Engineer: A tyrosine sits amid the helical face of our target, a type II toxin-antitoxin system RelE/ParE family toxin from Devosia sp.

The target sequence is MRLKLSPAAKEDIYKTHEFGALAFGTRQADLYVDHLMDTLARVEQFPEAARERDEVAPPIRLWPYASHSICYRIEGDIVWVVRILHHSMDWRTEV

The starting minibinder is DKLYEILDSLSDKELEEFFKKFKKAAKKALESGDSSSDDEKWVRAFQILWSMLNIYKRLARYD

The two are predicted to dock like this:
């Protein structure tokens, strides 16, 4: 299995990092992304650990990370990360 | 040194998007600095630029 990030998911990471760097400093923002990437490695290893949620079509899987959820689908041998959304957002409208 | 390598690895489209984001972040950093020193504001803006470039580079592995 290989994990890939959609353009929207990359933009989600860029915006989260930018906000953190401005609000808390670059050190904290970099650490947040480091730990996010560690979590992405776990999603790549065990992509079926999060259940499918059929509130949307096609169904999506949510893997929690800190104040965000990694929203992804399994497509063949690819773990496709669609978005990385803050918990305050309604993932049903964003995926 | 490393800055040149990161910038050289970006496509024209990625460079344009990066500089757009950098300008926005730098303006915010400069506006929030009510401190007296322009040098401190430039250091802060450079730290943000460097950090953002590293994130762009690290995420390229997921293309």
């Amino acid at each position: 299995m290989r994990l890939k990030l959609s353009p929207a998911a990359k933009e989600d990471i860029y915006k989260t990092h930018e906000f953190g760097a401005l609000a808390f400093g670059t050190r904290q923002a970099d650490l947040y992304v480091d730990h996010l990437m560690d979590t992405l490695a776990r999603v790549e290893q065990f992509p079926e650990a999060a259940r499918e949620r059929d509130e949307v079509a096609p169904p999506i899987r949510l893997w929690p990370y800190a104040s965000h959820s990694i929203c992804y689908r399994i497509e063949g041998d690819i773990v496709w990360v669609v978005r990385i959304l803050h918990h305050s957002m309604d993932w049903r409208t964003e995926v | 040194d490393k800055l040149y390598e990161i910038l050289d690895s970006l496509s024209d489209k990625e460079l344009e998007e990066f500089f757009k984001k950098f300008k926005k972040a730098a303006k915010k950093a400069l506006e929030s600095g009510d401190s007296s020193s322009d040098d401190e504001k430039w250091v802060r803006a450079f730290q943000i630029l460097w950090s953002m470039l590293n994130i762009y580079k690290r995420l390229a592995r997921y293309d």

Analyst: That is target Tyr14, contacted by the binder's second and third helices. All structures here are modeled, and the binding effects estimated from them have never been tested experimentally.

Engineer: The first trial is A25I/Q47H. Binder Ala25, in helix 2, rests against target Glu18, while Gln47, in helix 3, grazes target Thr26.

Analyst: Predicted affinity is essentially unchanged, so the starting design remains the current lead. Both replacements keep those contacts, and binder Ile48 picks up target Ala21.

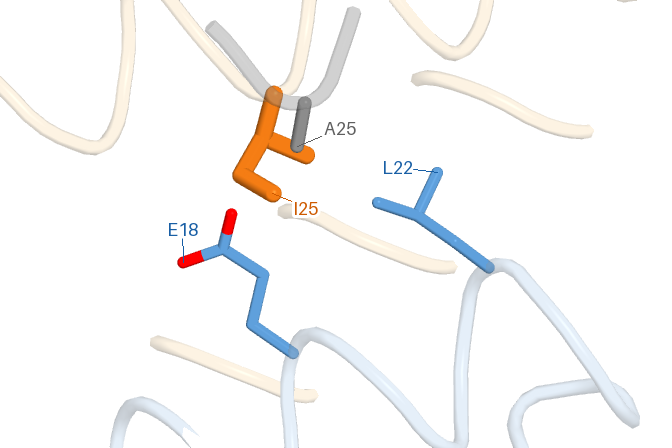
A25I is shown near target Glu18 and Leu22, with the old side chain gray, the new one orange and target residues blue. Here and below, any dashes link polar atoms that lie close in one sampled model; the discussion ignores those that don't recur across predictions.

Engineer: What about L59E/D63W? Binder Leu59, in helix 3, nestles against target Lys10, Ile13 and Tyr14, and the binder's terminal Asp63 forms a salt bridge with that lysine.

Analyst: The pair is predicted to destabilize the complex greatly. No reliable pose emerges. Burying a carboxylate and losing the bridge could both contribute.

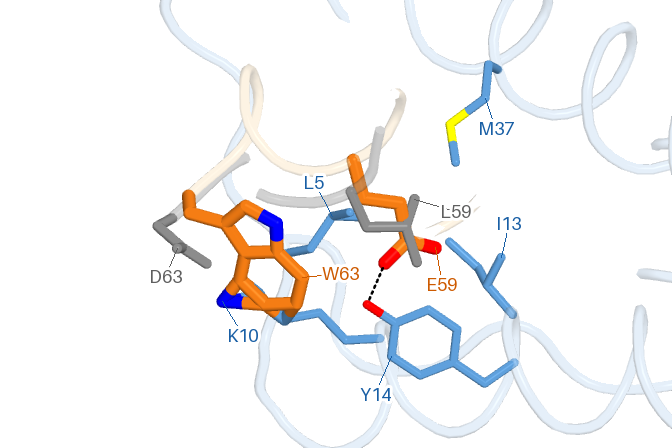
L59E/D63W is shown with target Leu5, Lys10, Ile13, Tyr14 and Met37.

Engineer: And Y4W? Binder Tyr4, in helix 1, has no consistent target contact.

Analyst: Predicted binding stays about the same. Tryptophan finds no steady partner either.

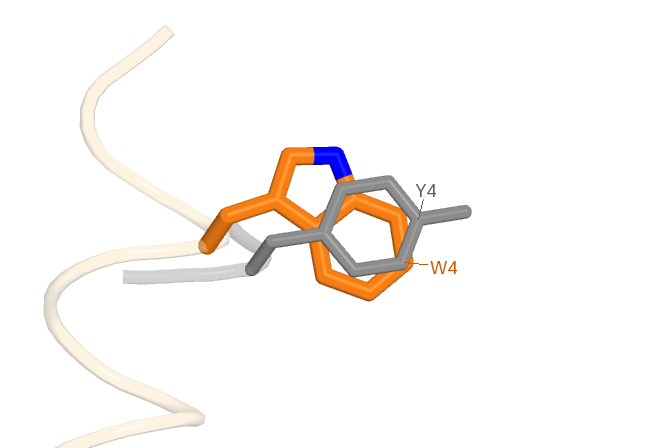
Y4W is shown with no target residue nearby.

Engineer: L59W/D63E again replaces the leucine beside target Ile13 and the aspartate paired with target Lys10.

Analyst: Predicted binding is much weaker, and the binder cannot be placed confidently. Glutamate preserves the charge, so tryptophan may be too bulky, but neither change is isolated.

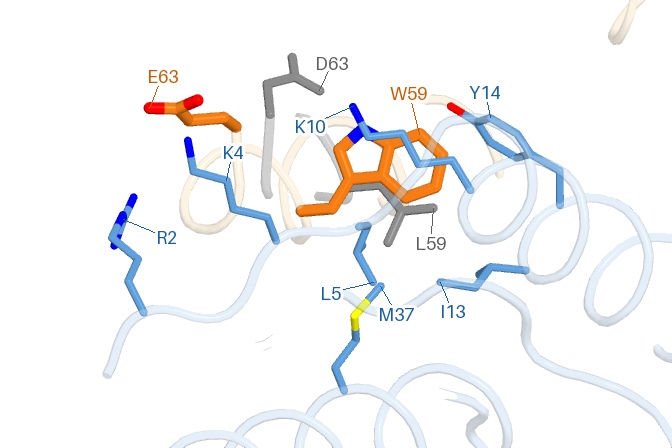
L59W/D63E appears with target residues including Lys10, Ile13 and Tyr14.

Engineer: How does K28R/Y56R fare? Binder Lys28, in helix 2, lies against target Leu22, and Tyr56, in helix 3, against target Tyr14.

Analyst: Predicted affinity holds level. Binder Arg56 still meets the tyrosine, while Arg28 lacks a steady contact. Gains and losses elsewhere may cancel: binder Tyr4 reaches target Glu11 and Tyr14, for example, but binder Lys21 loses its salt bridge.

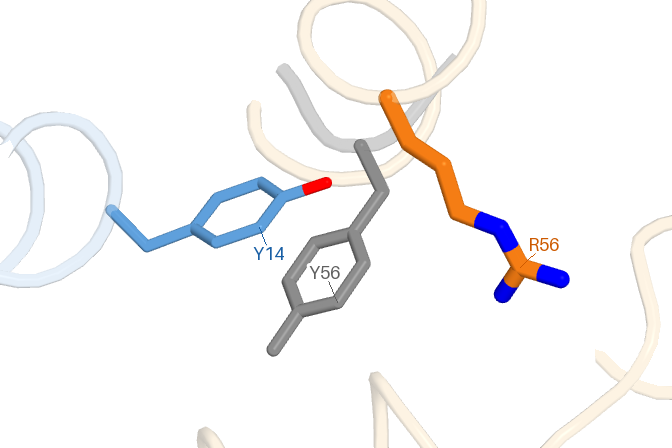
Y56R is shown beside target Tyr14.

Engineer: K21D reverses that helix 2 lysine's charge. It bridges to target Glu11 and leans on target Tyr14.

Analyst: Predicted binding is about as strong as before. Both interactions vanish and the aspartate sits near the like-charged glutamate, while binder Ile48 gains target Ala21. The bridge appears dispensable here.

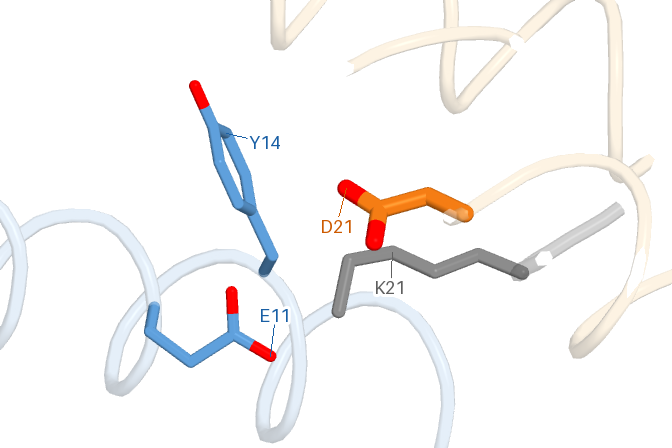
K21D is shown with target Glu11 and Tyr14.

Engineer: Y56F/D63Y alters the binder ring touching target Tyr14 and the acid paired with target Lys10.

Analyst: Predicted affinity decreases sharply, leaving no dependable pose. Phenylalanine removes only a hydroxyl, so the lost salt bridge is the likelier cause, though that is an inference.

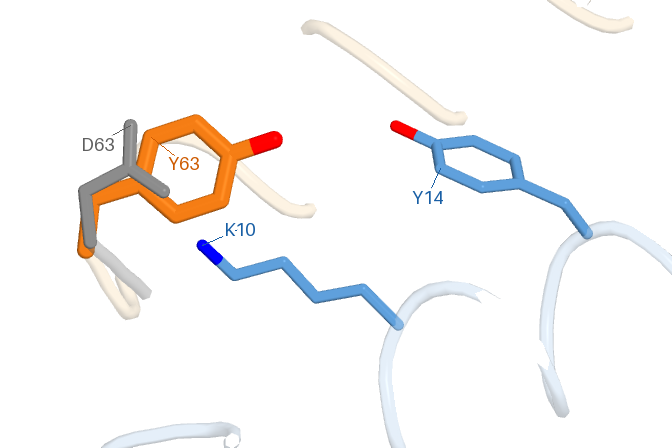
D63Y is shown near target Lys10 and Tyr14.

Engineer: What of L53F? Binder Leu53, in helix 3, makes no lasting target contact.

Analyst: The predicted stability of the complex is similar. The larger side chain does not engage the target either.

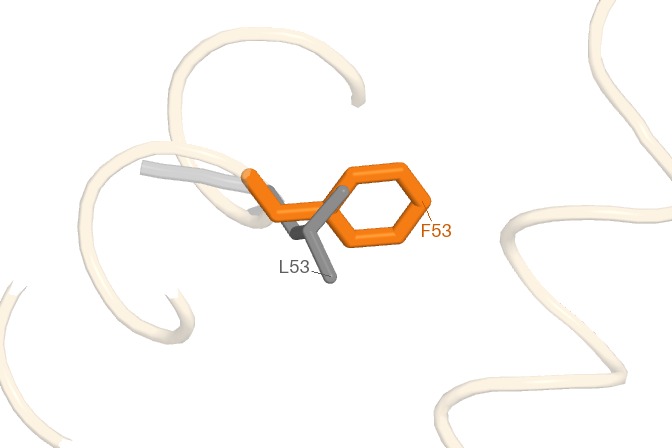
L53F appears without any neighboring target residue.

Engineer: L59D changes only the leucine lying against target Lys10, Ile13 and Tyr14.

Analyst: It is predicted to destabilize the complex severely, with no trustworthy placement. This single change suggests the patch needs nonpolar packing and cannot compensate for stripping water from an acid.

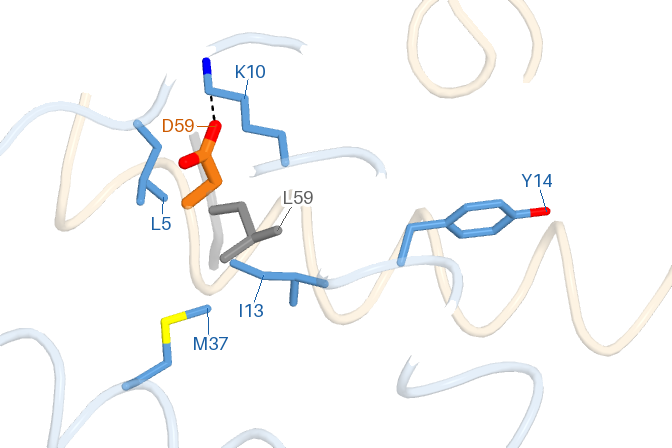
L59D is shown among target Leu5, Lys10, Ile13, Tyr14 and Met37.

Engineer: S51G/L59F replaces the same leucine along with helix 3's Ser51, which hydrogen-bonds to target His17 and Asp30 and touches target Thr26.

Analyst: Predicted affinity increases, and this becomes the current lead. Binder Phe59 keeps leucine's partners and adds target Leu5 and Met37, while glycine gives up the hydrogen bonds. Binder Lys28 now bridges to target Glu18, and binder Gln47 hydrogen-bonds to target Thr26. However, binder Tyr56 loosens from target Tyr14, and binder Tyr62 loses a backbone hydrogen bond to target Leu5. The phenyl ring plausibly fills the hydrophobic patch better, but glycine may share the credit.

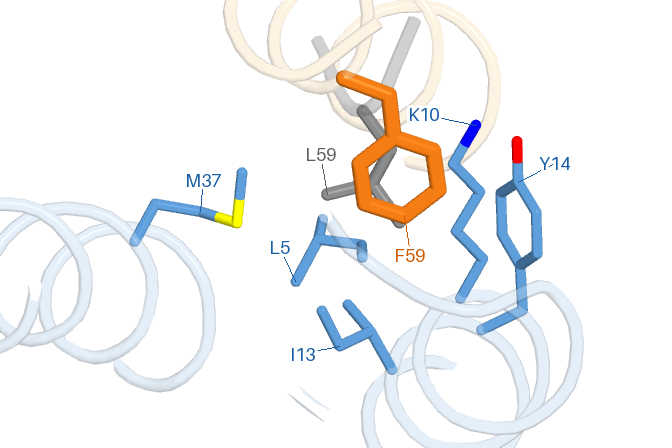
L59F is shown among target Leu5, Lys10, Ile13, Tyr14 and Met37.

Engineer: Next is A25E/Y62K. Binder Ala25 touches target Glu18, and Tyr62, ending helix 3, covers target Leu3, Leu5, Met37 and Leu40.

Analyst: Predicted binding is far weaker, and the pose becomes uncertain. Either placing an acid beside an acid or putting lysine on a hydrophobic surface could be responsible.

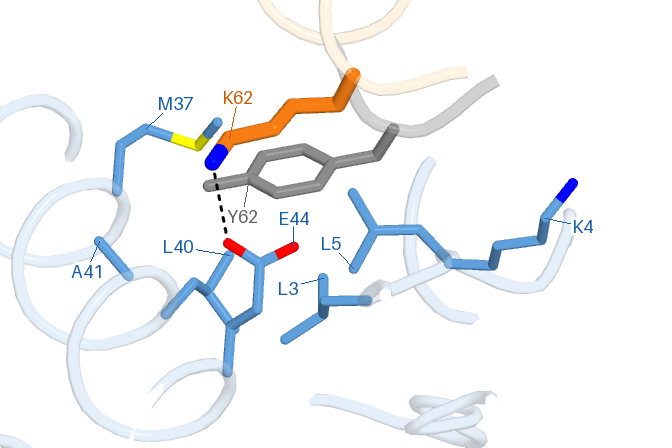
Y62K appears with target residues including Leu3, Leu5, Met37 and Leu40.

Engineer: And A25S/Q47K? The alanine sits against target Glu18, and the glutamine hydrogen-bonds to target Thr26.

Analyst: Together they are predicted to stabilize the complex, and both join the current lead. Binder Ser25 hydrogen-bonds to target Glu18, which binder Lys28 now also packs against. Binder Lys47 touches target Thr26 without the hydrogen bond. A small donor seems suited to the glutamate, though its effect cannot be separated from Q47K.

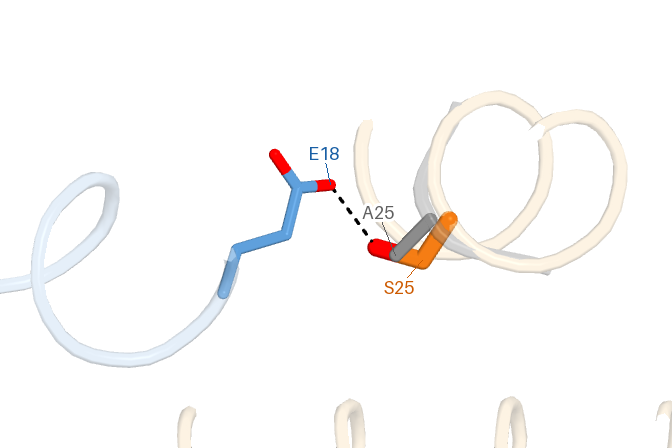
A25S is shown beside target Glu18.

Engineer: What does I48T do? Binder Ile48, in helix 3, presses against target Ala21 and Leu22.

Analyst: Predicted affinity decreases greatly. Threonine only brushes target His17, Ala21 and Thr26, and is probably too short and polar to maintain the hydrophobic contact.

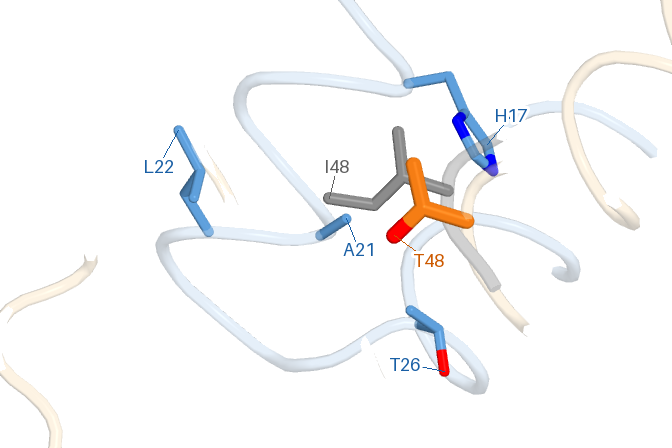
I48T is shown with target His17, Ala21, Leu22 and Thr26.

Engineer: Y56K replaces a binder tyrosine that now only skims target Tyr14.

Analyst: Predicted binding is weaker. Lysine skims it too, but binder Lys21 loses target Tyr14 and binder Lys28 loses target Glu18. The ring may help position neighboring side chains in this lead, although arginine was tolerated earlier.

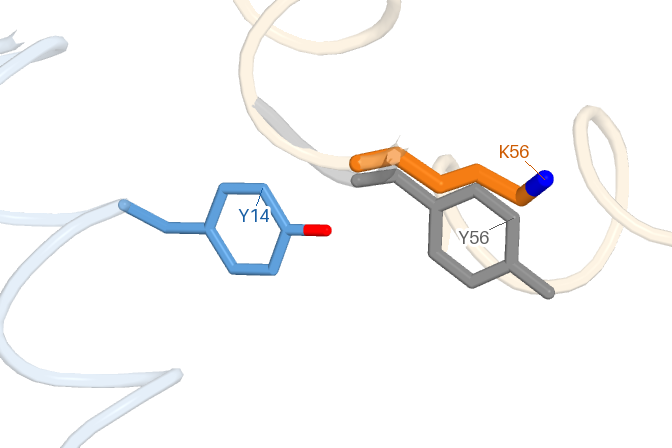
Y56K is shown beside target Tyr14.

Engineer: M52L/Y56K combines that change with one at binder Met52, in helix 3, which lies against target Tyr14.

Analyst: Predicted affinity decreases relative to the current lead. Binder Leu52 contacts target Tyr14 and His17. Among other shifts, binder Lys21 loses target Glu11 and Tyr14, and binder Ser25 loses its hydrogen bond, which may outweigh the added packing.

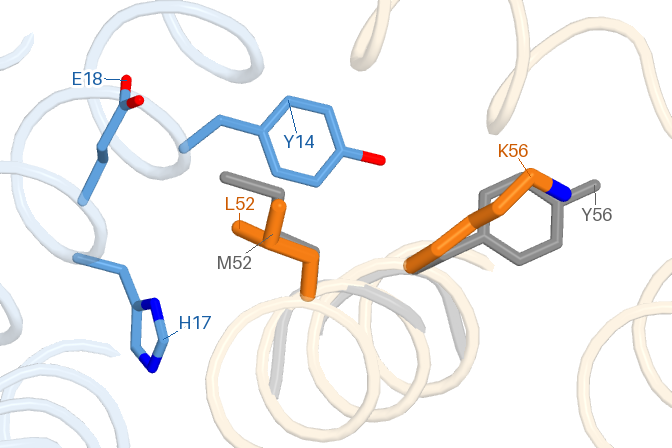
M52L/Y56K is shown with target Tyr14, His17 and Glu18.

Engineer: And M52L alone, replacing the methionine against target Tyr14?

Analyst: It is predicted to destabilize the complex greatly. Leucine still touches the tyrosine, so the contacts explain neither the loss nor why the double change costs less.

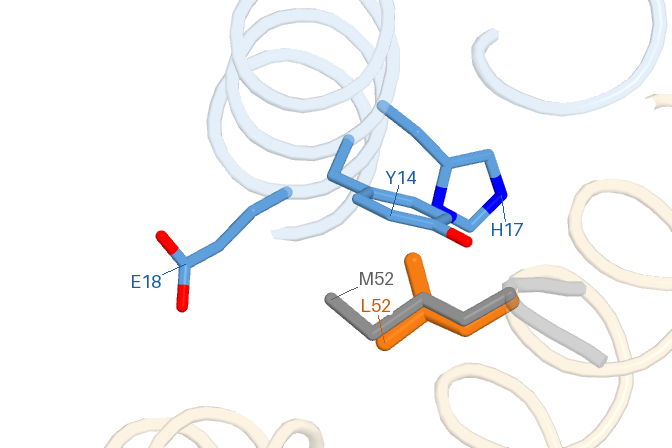
M52L is shown with target Tyr14, His17 and Glu18.

Engineer: How about D8S? Binder Asp8, in helix 1, has no steady target partner.

Analyst: Predicted binding is much stronger, making this the current lead. Serine has no steady partner either, though binder Ile48 gains target Glu18. Removing a negative charge might ease repulsion from this acidic face, but the contacts do not account for so large a gain.

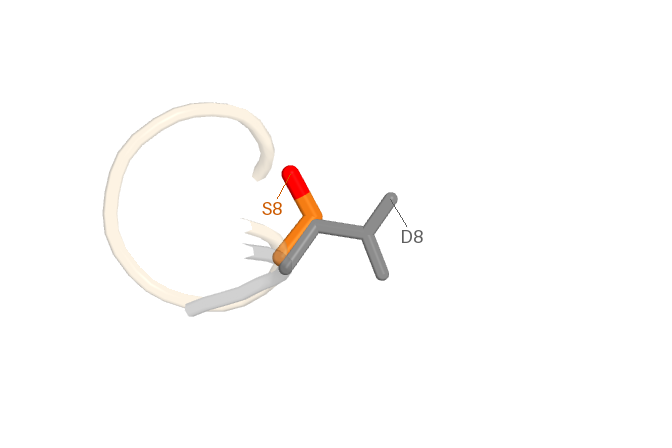
D8S is shown with no target residue in view.

Engineer: Which design comes out best overall?

Analyst: The one carrying D8S/A25S/Q47K/S51G/L59F, with a confidently modeled interface and far stronger predicted binding than the start.

Its sequence is DKLYEILSSLSDKELEEFFKKFKKSAKKALESGDSSSDDEKWVRAFKILWGMLNIYKRFARYD

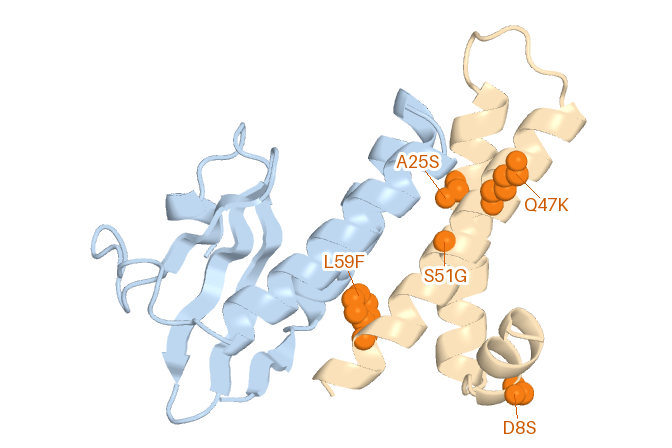
The final complex shows the target in pale blue, the binder in pale orange and changed side chains as orange spheres.

Engineer: What does this target want from a binder?

Analyst: The predictions favor a hydrophobic face along binder helix 3: isoleucine at 48 against target Ala21 and Leu22, methionine at 52 and isoleucine at 55 against target Tyr14, phenylalanine at 59 reaching target Leu5 and Met37, and tyrosine at 62 over target Leu3 and Leu40.

Around that face, they favor complementary polar groups: binder Ser25 and Lys28 for target Glu18, and binder Asp63 for target Lys10. Binder Arg58 pairs with target Asp34 and Asp38, and binder Arg61 with target Glu44. Binder positions 55, 58 and 61 are never varied, and 25, 28, 62 and 63 change only in pairs, so those preferences are less certain. Away from the interface, serine is favored over aspartate at binder position 8.

The predictions argue against an acid at 59, threonine at 48, leucine at 52 and lysine at 56, and more tentatively against tryptophan at 59 or replacing binder Tyr62 or Asp63.